Researcher: What surface does this nanobody cover? Its target is a DUF5133 domain-containing protein from an unclassified Streptomyces.

The target sequence: MITPPPQTLRALLARYAEACVRMLEADTAARRRVVQDTAYTLCVATGTCDIKDALAEADRLLAEGRSDASVRRPGAGRDQAGQTLVA

The starting nanobody: QVQLVESGGGLVQAGDSLRLSCAASGRYLSEPALGWFRQAPGKERERVASIFFGQIFIDYADSVKGRFTISRDNAKRTLYLQMNTLKPEDTAVYYCAALTFSYKPYWGQGTQVTVSS

Computed backbone of the complex, before any changes:
Amino acid sequence: MITPPPQTLRALLARYAEACVRMLEADTAARRRVVQDTAYTLCVATGTCDIKDALAEADRLLAEGRSDASVRRPGAGRDQAGQTLVA
Amino acid sequence: QVQLVESGGGLVQAGDSLRLSCAASGRYLSEPALGWFRQAPGKERERVASIFFGQIFIDYADSVKGRFTISRDNAKRTLYLQMNTLKPEDTAVYYCAALTFSYKPYWGQGTQVTVSS
């Protein structure tokens, strides 16, 4: 089992998120297929069988990488709290 | 069944701020995607901001970047849209939306935001 690089995993998550937003904009068979395809890609990348498990595993993998850095570094509270948006 | 209810809309002047709220009545669902959309008269509905639940992944339409902020409360029961530096082109009905894990979208009734020049 090969863990994808964090950058690759974030890109796959972004593709899934975009597909979900497009489904919200208009519920079409083509857009549903894109959600399903991007969900499948996340499952393959995370070694899981469904999208709920894929999202949980992606979150664990990204946190695990951060956890390794945290163990070596003063730790706590990462500057990243909330900075996915200014708020 | 999940019902989304928006509030916080109103009439304001250009440059003003508003904060929209969206709450789910009933039980809270772990939706993979939540978002704010808007529709101006005679225009297609457009995405404003989205947040990916389970991961902190947030996306904005180019037209609102730097002015609008999507967020959630700690109990994950309320979705917010902070709208700063409002412009007349922001005038629209604003909708809260969610996509379930079974790929079913659902929407609130909308709240009117009107920005006069």

Modeller: It covers a mostly helical face, where alanines, leucines and valines lie among charged residues. Every structure and outcome here is a model's prediction, not a laboratory measurement. Numbering runs sequentially along each chain, without an antibody scheme, and each design is compared with its parent, the best design so far.

Researcher: What does Q55V, in the binder's CDR2, do?

Modeller: The design ranks about level with the start, which remains the parent. Neither the polar glutamine nor the hydrophobic valine keeps a lasting contact with the target here.

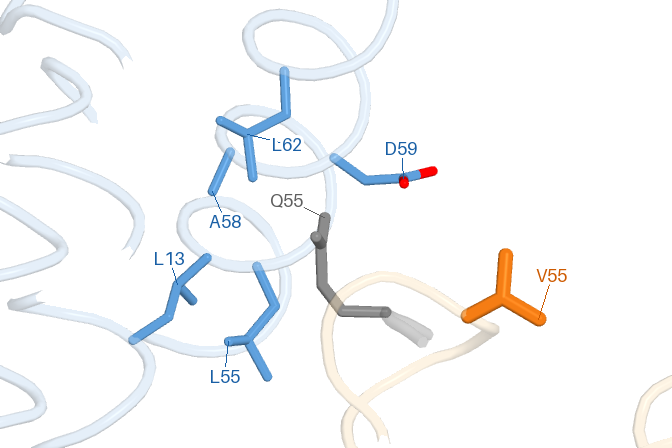
Q55V, with the old side chain in gray, the new one in orange and target L13, L55, A58, D59 and L62 in blue. Throughout, dashed lines are the polar contacts of just the one model drawn; the text follows the consensus of the predictions, so the two can differ.

Researcher: And Q55N?

Modeller: Predicted binding is essentially unchanged. Asparagine carries the same amide on a shorter side chain and likewise finds no consistent partner. The parent keeps Q55.

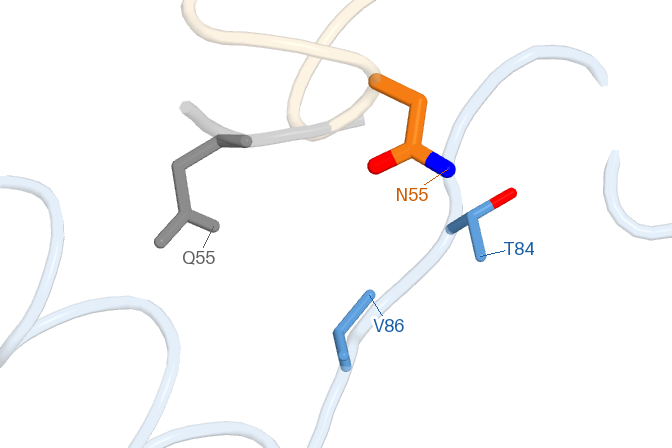
Q55N with target T84 and V86, the old binder overlaid on the new pose.

Researcher: What about F57W, further along CDR2?

Modeller: It ranks much the same, so F57 stays. Phenylalanine rests against target A17, and the larger tryptophan also reaches target A14, but the wider coverage brings no evident benefit.

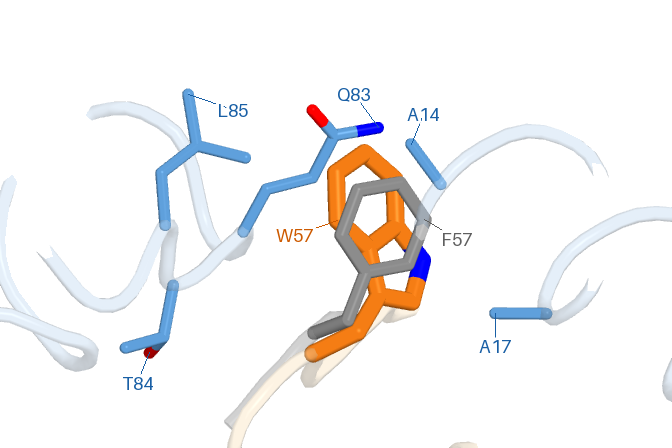
F57W with target A14, A17, Q83, T84 and L85.

Researcher: Suppose Q55V comes with F101A, in CDR3.

Modeller: By the model, that design is about as likely to bind as the parent. V55 now meets target L13, L55 and D59. Meanwhile, F101 lies against target I51, K52 and L55, whereas alanine only grazes I51. A gain and a loss may cancel, or neither may matter much. The pair is not kept.

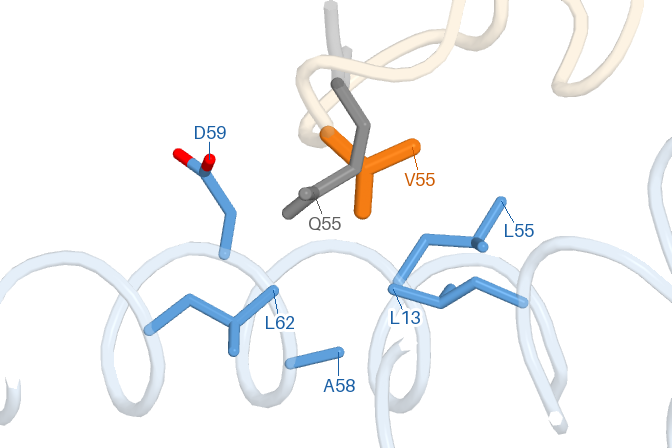
Q55V with target L13, L55, A58, D59 and L62.

Researcher: How does A33S fare, in CDR1?

Modeller: The ranking hardly moves, and the parent stands. Alanine and serine both sit against target C20, so the added hydroxyl gains no new partner.

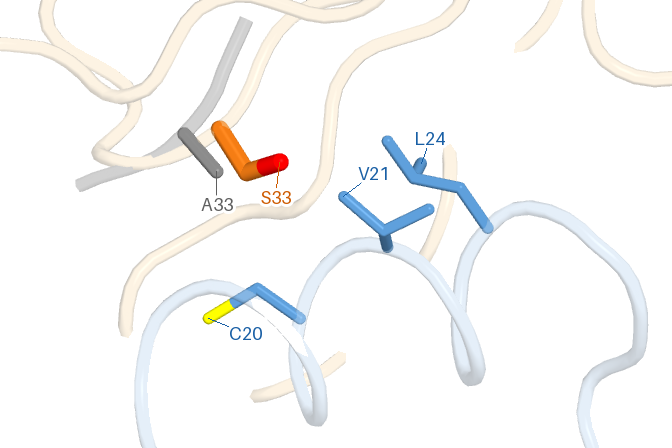
A33S with target C20, V21 and L24.

Researcher: And S102R, which puts a positive charge in CDR3?

Modeller: It is expected to bind about as well as the parent, and is not carried forward. Neither the serine nor the much longer arginine engages the target steadily.

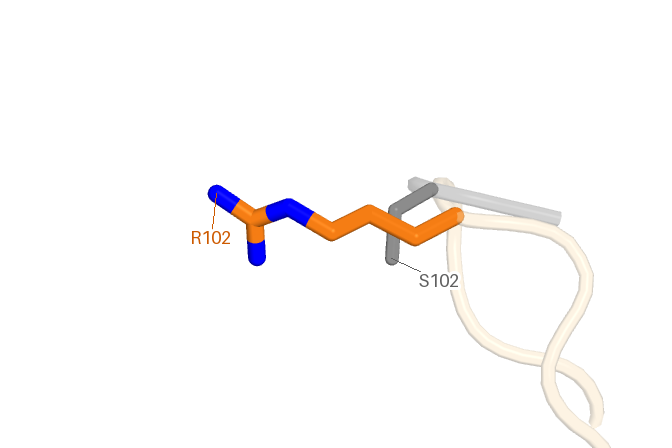
S102R, with no target residue near enough to be drawn.

Researcher: What happens with F52L in CDR2 together with F101A?

Modeller: This design ranks far higher and becomes the parent. Binder F52 contacts target Y16 and A17; leucine keeps both and adds target L13. A101 again gives up most of the ring's contact with target I51, K52 and L55. The pose also shifts: binder S30 forms hydrogen bonds to target K52, including through the backbone, and binder P32 settles against target I51.

Removing the bulky rings may let the nanobody seat differently. F101A brings no gain alongside Q55V, however, and F52L never appears alone, so the credit belongs to the pair.

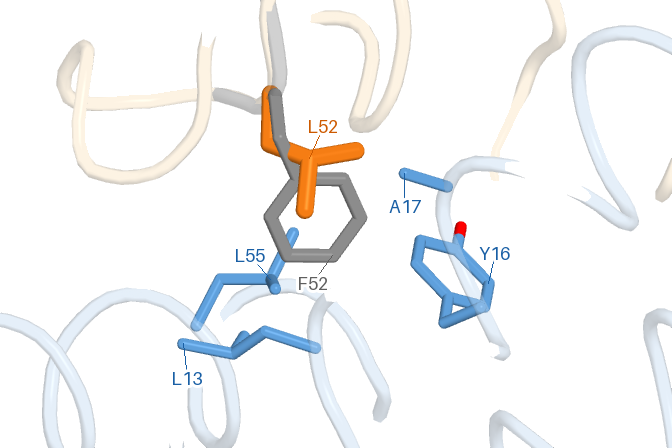
F52L with target L13, Y16, A17 and L55, the old binder overlaid on the new pose.

Researcher: On that parent, what do I56W and D59E do in CDR2?

Modeller: They leave the ranking about where it is, and neither is kept. Binder I56 touches target L13, L55 and D59, while tryptophan keeps D59 and trades the others for L62. The binder's own D59 sits near the like charge of target E18, and its glutamate replacement just brushes target A17. Contacts are rearranged without apparent profit.

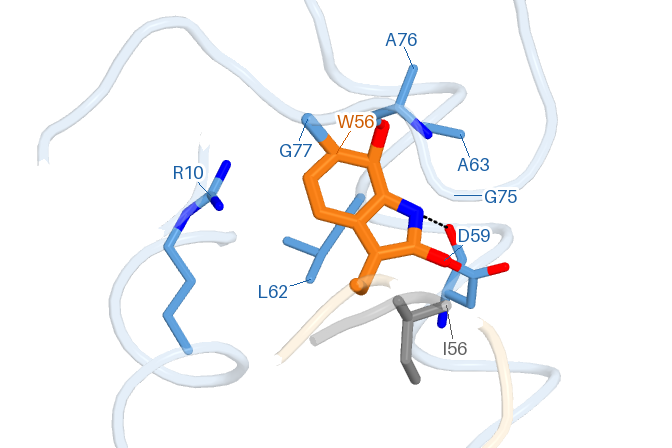
I56W with target residues including R10, D59, L62 and A63.

Researcher: What about A98G with A101Y, both in CDR3?

Modeller: That is expected to be a much weaker binder, so both swaps are dropped. Binder position 98 only skims target L24 either way. Tyrosine restores an aromatic ring against target I51, K52 and L55, but the pose shifts, and binder S30 and P32 lose their holds on target K52 and I51. A new salt bridge from binder R47 to target E25 does not make up for it.

Plausibly, a ring at 101 competes with CDR1 for the same patch, though glycine could also loosen the loop.

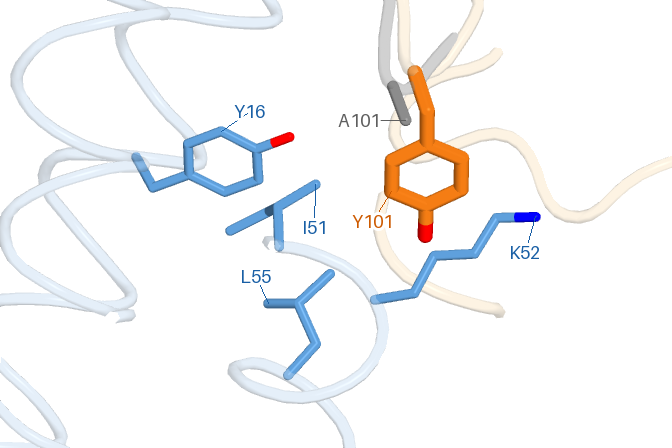
A101Y with target Y16, I51, K52 and L55.

Researcher: Back in CDR1, how does A33F do?

Modeller: It is more likely to bind, by the model, and joins the parent. Where alanine reaches only target C20, phenylalanine spans C20, V21 and L24. Covering this hydrophobic stretch of helix seems to outweigh losses elsewhere: binder I56 leaves target L13 and L55, and binder L99 leaves target L24.

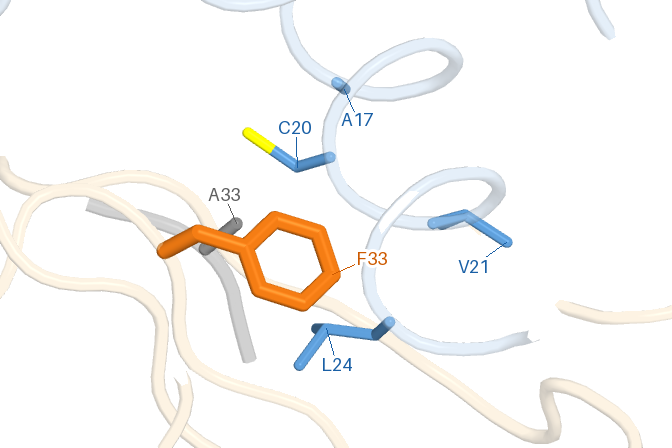
A33F with target A17, C20, V21 and L24.

Researcher: And L99Q, in CDR3?

Modeller: The design ranks lower, so L99 stays. Leucine nestles against target C20, M23 and V35. Glutamine loses M23 and brings an amide among nonpolar side chains, probably a poor match. Binder Y103 exchanges target R32 for A39 and binder P105 picks up target M23, without rescuing the design.

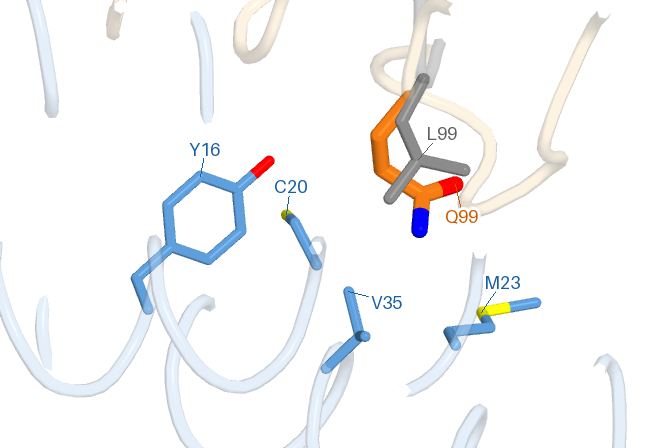
L99Q with target Y16, C20, M23 and V35.

Researcher: What does Y103N do in the same loop?

Modeller: Predicted binding holds roughly steady, and the parent is unchanged. Tyrosine lies along target R32, V35 and Q36, whereas asparagine makes only glancing contact with M23, V35 and Q36. The contacts do not explain why that loss costs so little.

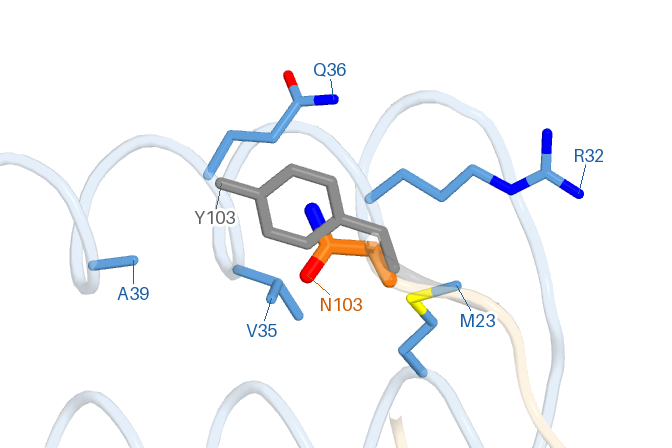
Y103N with target M23, R32, V35, Q36 and A39.

Researcher: How about F33W?

Modeller: The two designs rank alike, and F33 remains. Both rings cover target C20, V21 and L24, so the extra bulk reaches nothing new, while binder A97 loses touch with target L24.

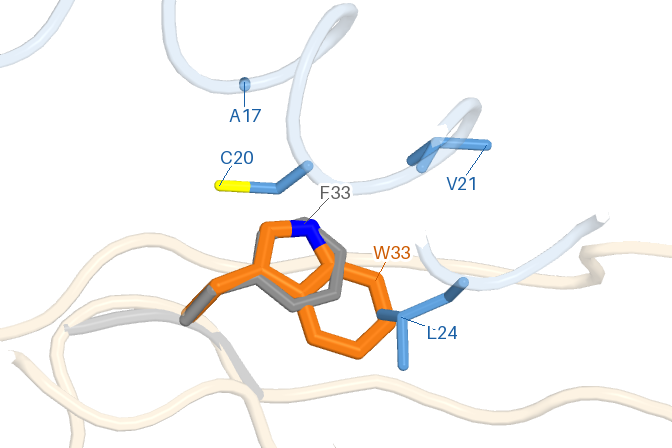
F33W with target A17, C20, V21 and L24.

Researcher: And S30T with P32N, in CDR1?

Modeller: The model makes this design less likely to bind, and it is set aside. Serine's hydrogen bonds to target K52 give way to a faint touch from threonine. Proline sits against target Y16, I51 and K52, while asparagine meets target L55 instead. Lost hydrogen bonding, lost packing or a floppier loop could each contribute; the two swaps cannot be separated.

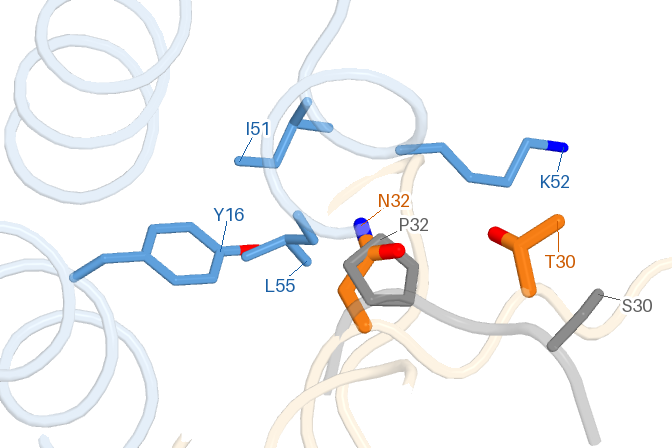
P32N and S30T with target Y16, I51, K52 and L55.

Researcher: What does Q55V do on the present parent?

Modeller: Here it is expected to give a stronger binder, and it is kept. Glutamine has no settled partner, while valine tucks against target L13, L55, A58 and D59. Binder A101 gains target K52, although binder P32, F53 and I56 lose packing against target Y16, L55 and D59, respectively.

The same swap is neutral on the starting design, so the intervening changes probably position valine to benefit from this largely hydrophobic patch.

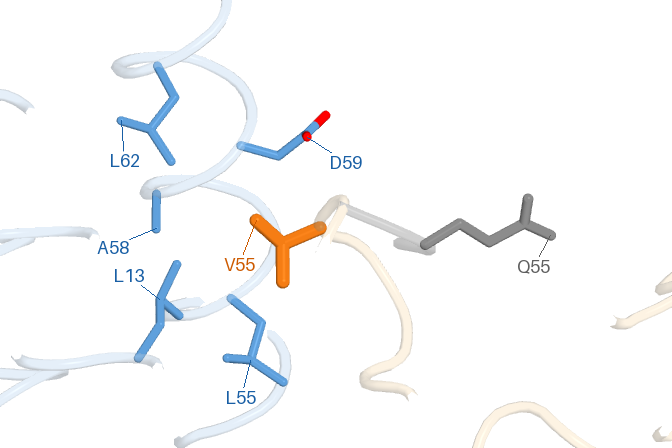
Q55V with target L13, L55, A58, D59 and L62, the old binder overlaid on the new pose.

Researcher: And next door, G54A?

Modeller: It ranks lower, so glycine stays. G54 lightly brushes target L55, A56 and D59, and alanine makes fuller contact with L55 and A56. Those contacts alone do not explain the drop. The loop may need a backbone shape that glycine adopts more easily.

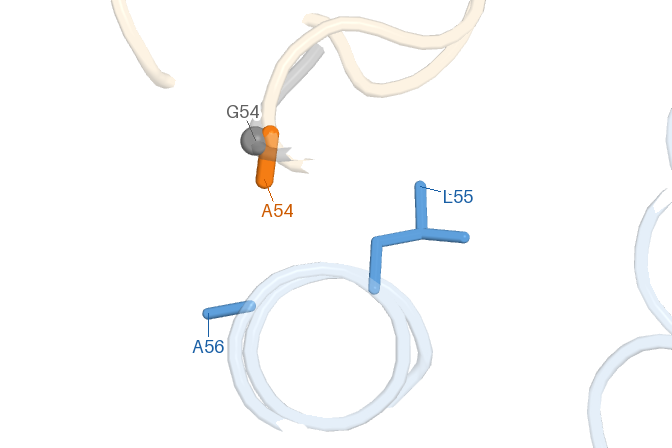
G54A with target L55 and A56.

Researcher: Which design comes out best overall?

Modeller: The one carrying A33F, F52L, Q55V and F101A. It ranks far higher than the start, and its interface is predicted with confidence.

Its sequence: QVQLVESGGGLVQAGDSLRLSCAASGRYLSEPFLGWFRQAPGKERERVASILFGVIFIDYADSVKGRFTISRDNAKRTLYLQMNTLKPEDTAVYYCAALTASYKPYWGQGTQVTVSS

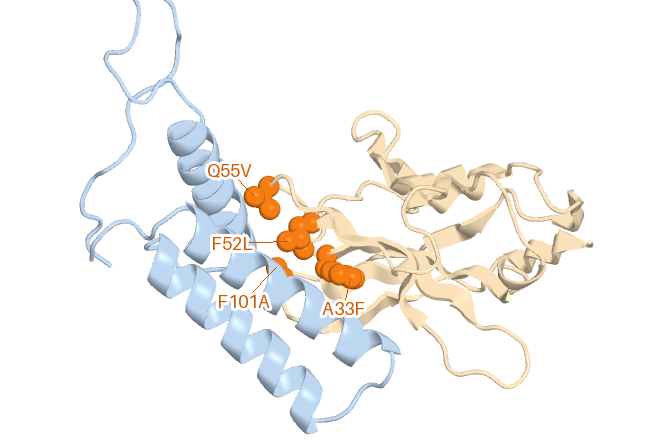
The whole final complex, with the target in pale blue, the binder in pale orange and side chains that differ from the start as orange spheres.

Researcher: So what does this target want from a binder?

Modeller: The predictions favor hydrophobic side chains sized to each patch of helix. At binder position 33, that means an aromatic ring over target C20, V21 and L24, a stretch that framework residues F37, R47 and W107 also cover. At 99, leucine suits target C20, M23 and V35. Leucine at 52, against target L13, Y16 and A17, is favored together with alanine at 101. With those in place, valine at 55 fits the patch around target L13, L55 and A58.

They also favor keeping binder S30 and P32 near target I51 and K52, and glycine at 54. The binder changes to avoid are a polar glutamine at 99, alanine at 54, S30T with P32N, and tyrosine at 101 with glycine at 98. Extra contact alone is a poor guide, since a side chain's value can depend on how the whole nanobody sits.